# Minibinder mutations at the surface of an Activator of Hsp90 ATPase homologue

The binder covered a patch of strands, loops and helices on the Activator of Hsp90 ATPase homologue 1/2-like C-terminal domain-containing protein from Jiulongibacter sediminis. All structures and binding effects described here were computed, not measured.

Target sequence: MTTEILAEPGKLDFYIKRMFRASLPLVYRTFTEKDLFVKWFMPADAGLTAESMNCREGGSFHLSHSGPGGMKMGFKGVYHEVSPENGIIKTSEFIGLPQKLLPVLEMTTFKQIDEERSEVTIHTICPSVAYRDNMISAGMKPTLDITHFQLQNLLDSLS

Starting binder, 64 residues: MDDDDDDANLSPGEIFFRGMIQFVIANVFPDMPRSEIKRILRDKNGDPEAMLAVLEKLLEEKDQ

In silico complex, binder last:
């Protein structure tokens, strides 16, 4: 199983697709429960913490990277939909610098493939083509390969 | 040559951190080619404080 990034040239959006060896309810828990999400979503040595993660419609999140010298860069946003049926819809913006970067719209959907496998699709819409291309070219694939490997390990430990 | 061999010496967290800095520079300085951003950060591999200092200096020169 491998992570695919599907990005057509000149578009504002891209898709991330990955199959996991786990049931849909278990995968859903790893995306929605703070104590599970923080175990996989960034590389283990990245030093990321969740200041808050209220994963429900209208809830907010604030994730920060514990950088050198106590520097705090990270991501914050709002959940607009959270359910197994409709997935997770959130807006997310990079924070921690005086420069303001525009948010992305992220839509995660879950599909049970069979008794043992589930597919996750993440559809991200960016504010410009340049923003999207910059995000993809900034080590997105190697980072996702690492975090999705961590996620499969977490899923294995819970089953 | 500046190629992918530099990544072979970095931990996963270091790869993520460098990517985050690269992303910020690319969006705040749209006229700077990605190759130049990678070049100025390459000498700072393994030194996150030095990478942050590069970003801070660029931001100061932009005057916001």
């Amino acid at each position: 199983m491998t992570t695919e990034i599907l990005a057509e040239p000149g578009k504002l959006d891209f898709y991330i697709k990955r199959m996991f060896r786990a049931s849909l309810p278990l995968v859903y828990r790893t995306f929605t429960e703070k104590d599970l999400f923080v175990k996989w979503f960034m590389p283990a040595d990245a030093g990321l913490t969740a200041e808050s993660m209220n994963c429900r419609e209208g809830g907010s999140f604030h994730l920060s990277h514990s950088g050198p010298g106590g520097m705090k860069m990270g991501f914050k946003g709002v959940y607009h939909e959270v359910s197994p049926e409709n997935g997770i819809i959130k807006t997310s913006e990079f924070i921690g610098l005086p420069q303001k970067l525009l948010p992305v719209l992220e839509m995660t959907t879950f599909k049970q493939i069979d008794e043992e496998r589930s597919e996750v699709t993440i559809h991200t819409i960016c504010p410009s083509v340049a923003y999207r291309d910059n995000m993809i070219s900034a080590g997105m694939k190697p980072t996702l390969d690492i975090t999705h490997f961590q996620l499969q390990n977490l899923l294995d430990s819970l089953s | 040559m500046d190629d992918d061999d530099d990544d072979a010496n970095l931990s996963p967290g270091e790869i993520f951190f460098r990517g985050m800095i690269q992303f910020v520079i690319a969006n705040v300085f749209p006229d700077m080619p990605r190759s130049e951003i990678k070049r100025i950060l390459r000498d700072k591999n393994g030194d996150p404080e030095a990478m942050l200092a590069v970003l801070e200096k660029l931001l100061e020169e932009k005057d916001q």

The target's strands presented His65, Met73 and Phe94, its loops Leu97, Gln99 and Leu101, and its helices Asp45, Tyr131, Asn134 and Met135. The binder's second helix lay across this surface, flanked by contacts from its third and fourth helices. Each candidate was made from, and compared with, the best design so far, called the reference.

## The second helix and its flanks

With Phe23Met introduced, the binder's predicted affinity held steady. Phe23, in the second helix, had packed against the target's Leu101, Tyr131, Asn134 and Met135. Methionine kept all but Leu101, which the binder's Val24 picked up, suggesting that a flexible nonpolar chain could stand in for the ring.

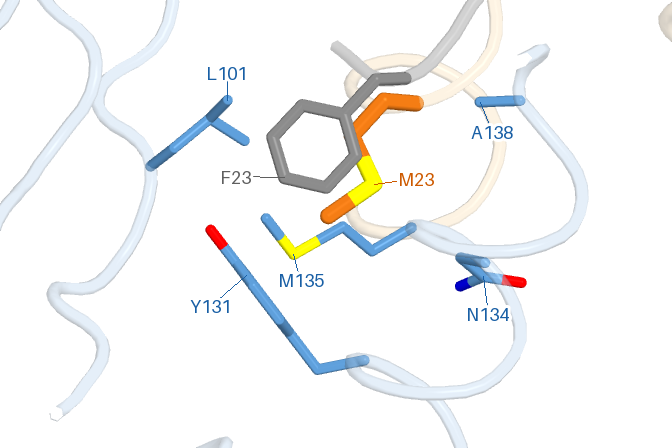
Phe23Met beside target Leu101, Tyr131, Asn134 and Met135, with the old side chain gray, the new one orange and target residues blue. The close-ups each come from a single predicted structure, whose polar contacts are dashed; some don't hold up in repeat predictions, and the text doesn't count them.

The Pro12Lys/Met20Trp candidate was likely on par with the reference in modelled binding. Lysine, at the start of the second helix, retained the target's Ile146 but lost Pro43. Tryptophan preserved methionine's packing on target His65, Met73 and Phe94 and added Gly74, so the larger side chain apparently fitted.

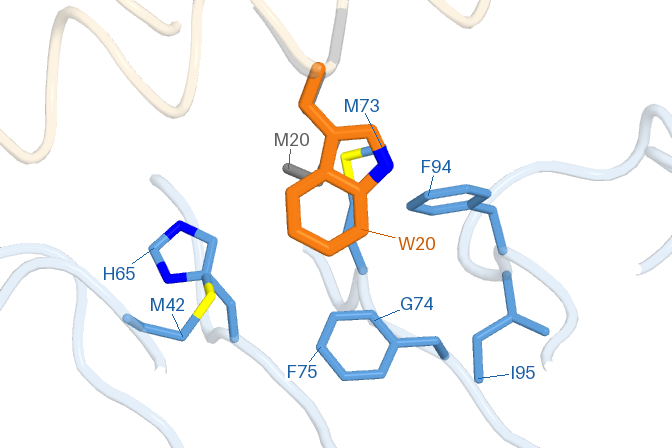
Met20Trp with target His65, Met73, Gly74 and Phe94.

When the binder underwent Ala26Lys/Leu52Phe, its complex was predicted to form less readily. Lys26 stayed against the target's Asn134 and added a hydrogen bond to Ser137, but the binder's Arg34 lost its hold on Asp133 and Asn134. In the fourth helix, phenylalanine met target Met71 just as leucine had. Lysine may have disturbed the similarly charged arginine, although neither mutation was tested alone.

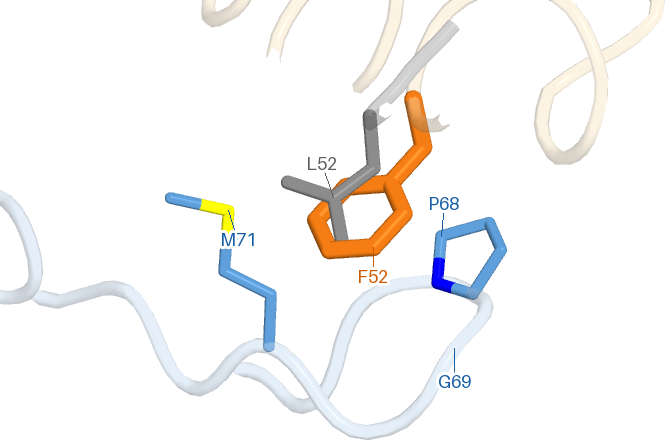
Leu52Phe with target Pro68, Gly69 and Met71.

With Pro12Thr/Phe23Tyr introduced, computed affinity fell. Threonine kept proline's packing and added a hydrogen bond to the target's Asp45, while tyrosine retained phenylalanine's partners. The contacts did not explain the decline, though burying an unpaired hydroxyl or losing proline's rigidity could have contributed.

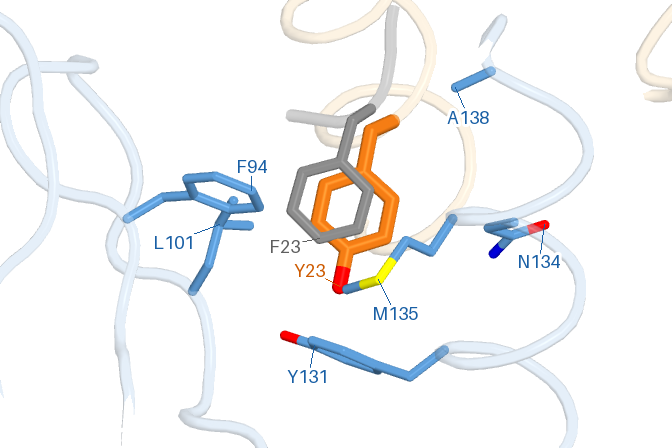
Phe23Tyr with target Leu101, Tyr131, Asn134 and Met135.

The Phe17Lys/Gly19Val candidate was predicted to bind more loosely than the reference. Phe17 had rested on the target's His65, Pro68 and Met73, and lysine lost Pro68. Valine reached target Ala138 and Gly139, where glycine had only grazed Ala138. Placing a charge on a largely nonpolar patch was a plausible cost, but crowding by valine could not be excluded.

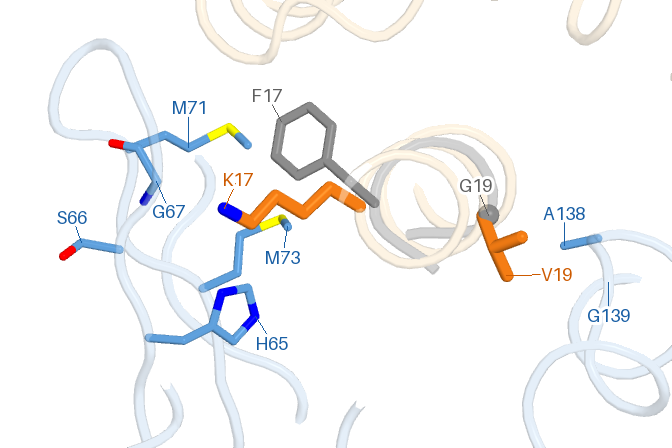
Phe17Lys/Gly19Val with target His65, Met73, Ala138 and Gly139.

When the binder underwent Phe23Trp, the modelled complex formed about as readily as before. The larger ring kept phenylalanine's partners and reached the target's Phe94, while the binder's Asn27 stopped packing on Asn134. The gain and loss may have offset each other.

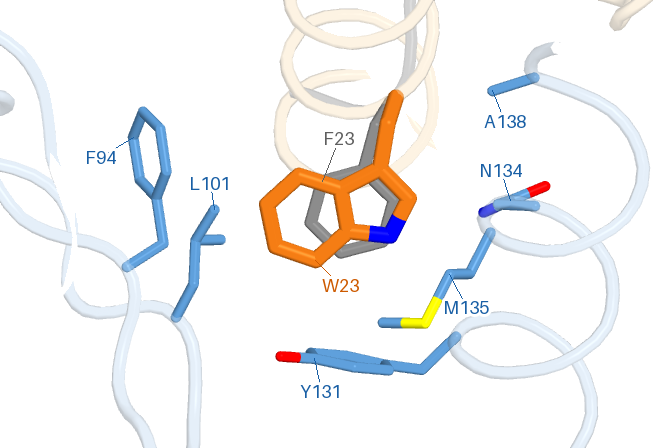
Phe23Trp with target Phe94, Leu101, Tyr131 and Met135.

With Ser11Asn/Val28Asp introduced, predicted affinity stayed about level. In the loop before the second helix, asparagine gave up serine's hydrogen bond to the target's Asp45. At the helix's far end, aspartate kept valine's contact with target Gln99 and added a hydrogen bond to it. One polar interaction was thus traded for another, and the starting design remained the reference.

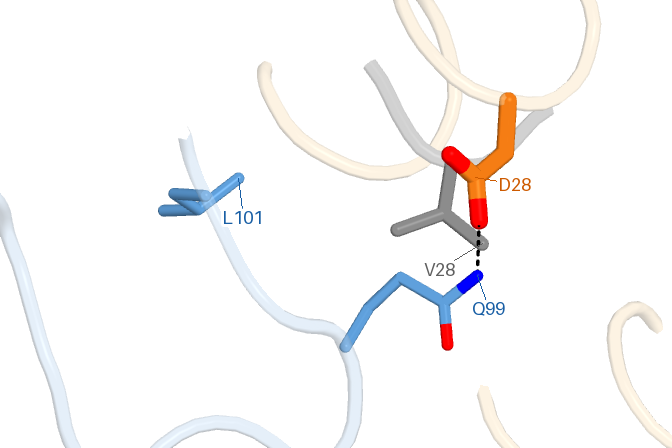
Val28Asp with target Gln99 and Leu101.

The Asp3Glu/Val24Thr candidate was predicted to bind more tightly and became the reference. Position 3, in a loop, had no lasting target contact in either form. Val24 had packed on the target's Phe94 and Leu97, whereas threonine lay against Gln99, a polar neighbor suited to its hydroxyl. The binder's Phe16 gained target Phe75 and Phe94, and Met20 gained Leu97, although some other packing was lost. Threonine seemed the likelier cause, but it was not isolated. Both mutations were carried forward.

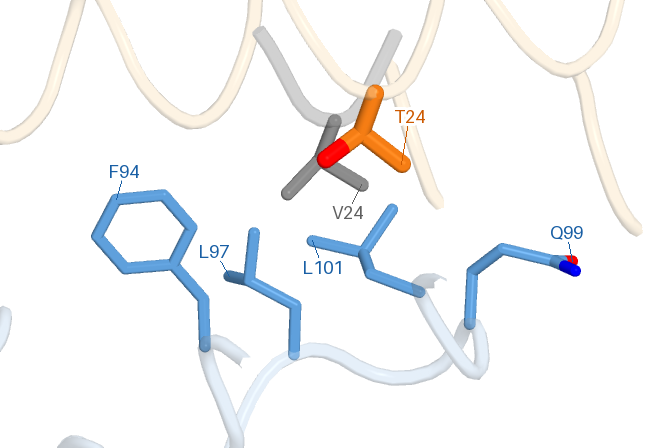
Val24Thr with target Phe94, Leu97, Gln99 and Leu101.

## The target's Phe94 patch and helical rim

When the new reference underwent Met20Ile, its complex was expected to form just as readily. The branched side chain lost the target's Met73 but retained Phe94 and Leu97, and the binder's Thr24 also reached Leu97. Nonpolar character appeared to matter more here than exact shape.

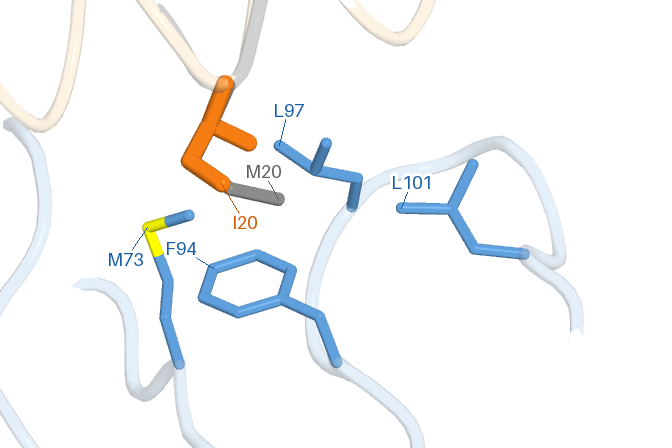
Met20Ile with target Met73, Phe94 and Leu97.

With Met20Phe/Arg34Glu introduced, modelled affinity held steady. Phenylalanine kept methionine's packing on the target's Met73, Phe94 and Leu97. Arg34, in the third helix, had touched target Asp133 and formed hydrogen bonds to Asn134 and Ser137; glutamate retained only the bond to Ser137. A positive charge there seemed dispensable, at least in this pairing.

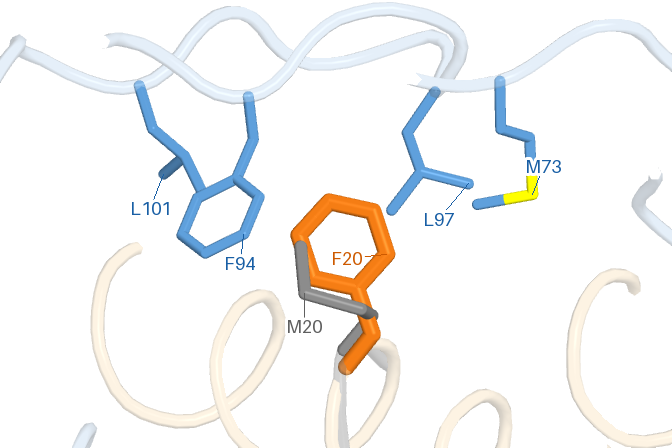
Met20Phe with target Met73, Phe94 and Leu97.

The Gln22Leu candidate was comparable to the reference in predicted binding. Glutamine, in the second helix, had only brushed the target's Ser137 and Ala138, while leucine packed on Ala138. Such a small nonpolar contact at the rim presumably offered little.

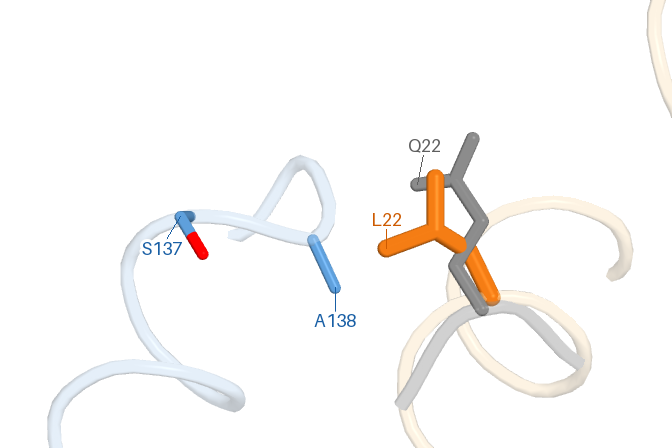
Gln22Leu with target Ser137 and Ala138.

## The fourth helix and the target's Tyr131 pocket

When the binder underwent Glu56Met, the computed complex formed about as readily. Methionine settled against the target's Pro98, which glutamate had scarcely reached, but the binder's Phe16 and Arg34 lost some packing. The added contact at this edge brought no evident net benefit.

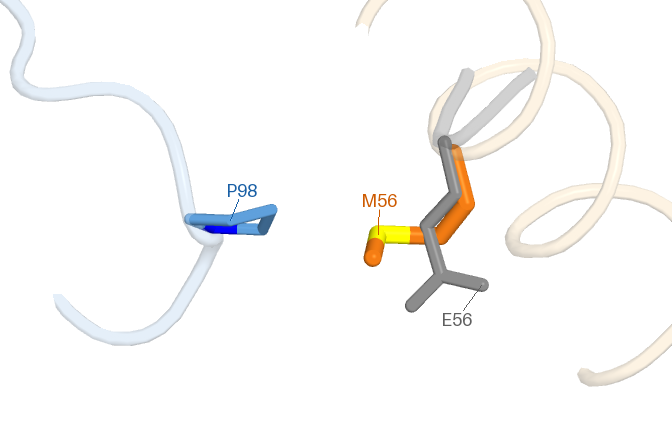
Glu56Met with target Pro98.

With Arg34Tyr/Leu52Glu introduced, predicted affinity fell sharply. Tyrosine lost arginine's hydrogen bonds and packed only on the target's Ser137. Glutamate stayed beside target Met71 but lost leucine's contact with Pro98, and the binder's Phe16 and Thr24 also lost packing. Because position 34 had accepted glutamate earlier, the charge at nonpolar position 52 was the stronger suspect, though tyrosine may have shared the blame.

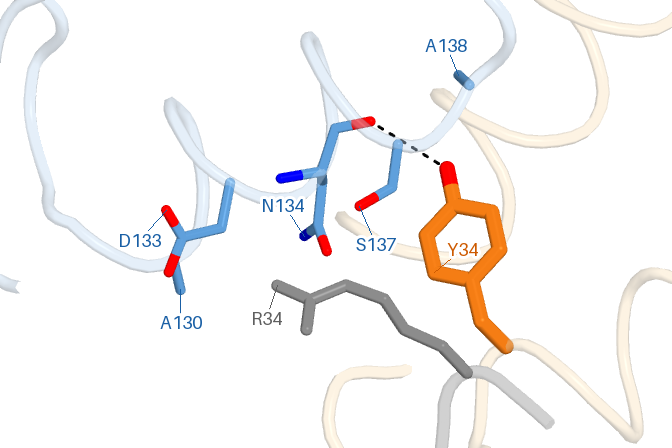
Arg34Tyr with target Asp133, Asn134 and Ser137.

The Phe23Asp candidate was modelled as a looser binder than the reference. Aspartate formed a hydrogen bond to the backbone of the target's Met135 but gave up all of the ring's packing, and the binder's Met20 lost Met73 and Leu97. A short, charged side chain probably left the pocket underfilled and was costly to remove from water.

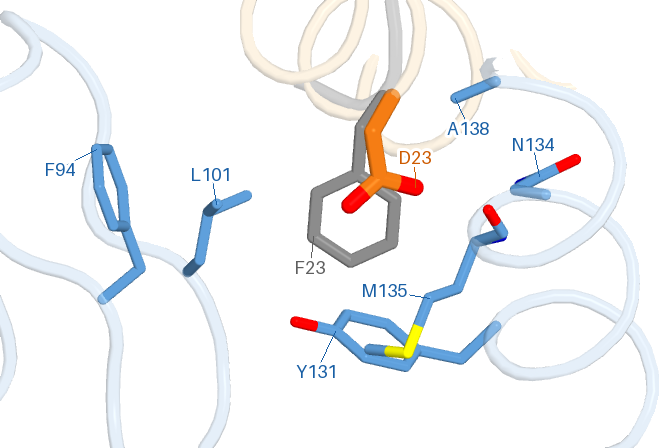
Phe23Asp with target Leu101, Tyr131, Asn134 and Met135.

When the binder underwent Leu52Met, its complex was predicted to form as readily as the reference's. Methionine retained the target's Met71 and Pro98 and added Pro68 and Leu97, while the binder's Phe16 lost Phe75 and Phe94. A flexible nonpolar chain appeared to suit the site without improving on leucine.

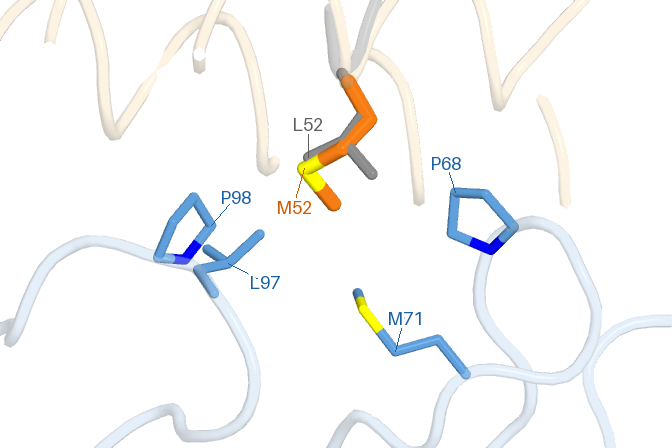
Leu52Met with target Pro68, Met71, Leu97 and Pro98.

With Phe23Trp introduced again, now alongside Glu3 and Thr24, computed affinity fell. Tryptophan added packing on the target's Phe94 and a hydrogen bond to the Tyr131 backbone. However, the binder's Asn27 lost both its packing and its hydrogen bond with target Asn134, the latter having survived in the earlier, neutral test. The cost of the larger ring therefore seemed to depend on its surroundings.

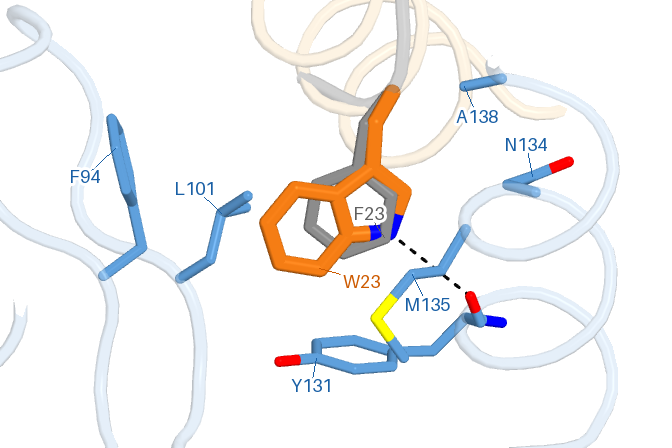
Phe23Trp with target Phe94, Tyr131, Asn134 and Met135.

The Phe23Ile/Leu59Val candidate was likely looser than the reference, according to the prediction. Isoleucine kept the target's Tyr131 and Met135 and gained Ala138, but lost Leu101 and Asn134. In the fourth helix, valine left target Pro98 and only skimmed Gln99. Both smaller side chains may have fallen short of their partners, and their effects could not be separated.

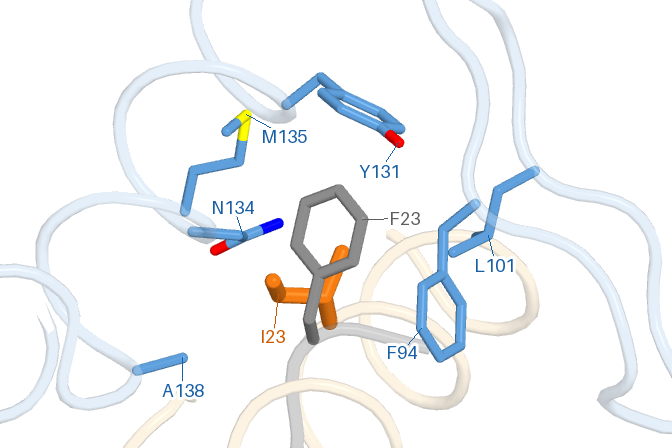
Phe23Ile with target Tyr131, Met135 and Ala138.

## The surface around the target's Met42 and His65

When the binder underwent Phe16Glu/Phe17Trp, the modelled complex formed less readily. Phe16 had packed among the target's Met42, His65, Phe75, Phe94 and Thr143, of which glutamate kept only Met42. Tryptophan extended position 17's contacts from target Pro68 and Met73 to Gly67, Met71 and Leu97. Exchanging a well-packed ring for a charge probably dominated, although tryptophan was not tested separately.

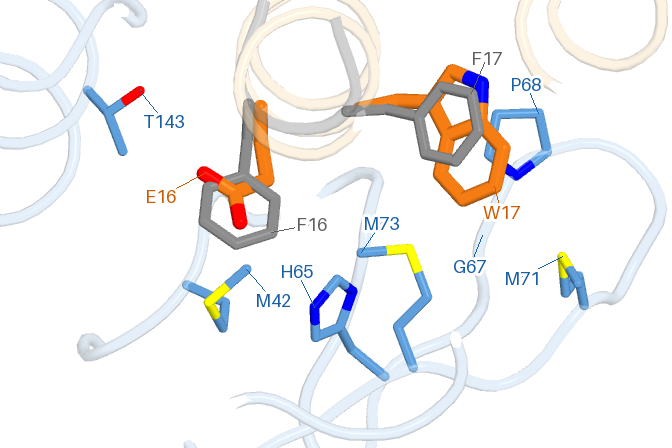
Phe16Glu/Phe17Trp with target Met42, His65, Pro68 and Met73.

With Gly13Tyr introduced, predicted affinity rose, and this candidate became the reference. Glycine, near the start of the second helix, had offered only a backbone hydrogen bond to the target's Asp45. Tyrosine preserved it, packed on Met42, Ala46 and His65, and formed a hydrogen bond to His65, which the binder's Phe16 no longer touched. The ring apparently filled vacant space while finding a polar partner for its hydroxyl.

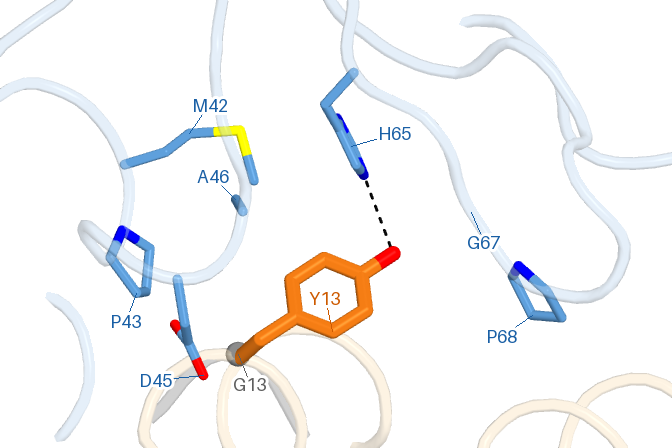
Gly13Tyr with target Met42, Asp45, Ala46 and His65.

## What the target favored

The best design overall carried Asp3Glu/Gly13Tyr/Val24Thr. It was predicted to bind better than the starting design, and its interface was modelled with confidence.

Final binder: MDEDDDDANLSPYEIFFRGMIQFTIANVFPDMPRSEIKRILRDKNGDPEAMLAVLEKLLEEKDQ

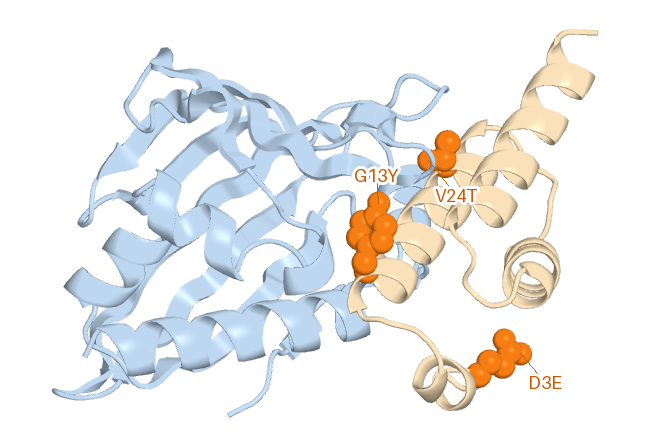
The final complex, with the target pale blue, the binder pale orange and the side chains that differ from the start as orange spheres.

The predictions favored a binder whose second helix presented aromatic side chains: tyrosine at position 13 against the target's Met42 and His65, and phenylalanine at 16, 17 and 23. Position 23 also accepted methionine in the starting design, whereas tryptophan was neutral at best. Position 20 accepted nonpolar side chains of varied shape, and leucine or methionine suited position 52 beside target Met71 and Pro98.

At the margins, the predictions favored threonine at binder position 24 near target Gln99, tested only together with Glu3, and retention of Asn27's hydrogen bond to target Asn134. Extra nonpolar contact at positions 22 and 56 gave no predicted gain. The mutations most worth avoiding placed a charge at binder positions 16, 17, 23 or 52, although only at position 23 was that penalty isolated.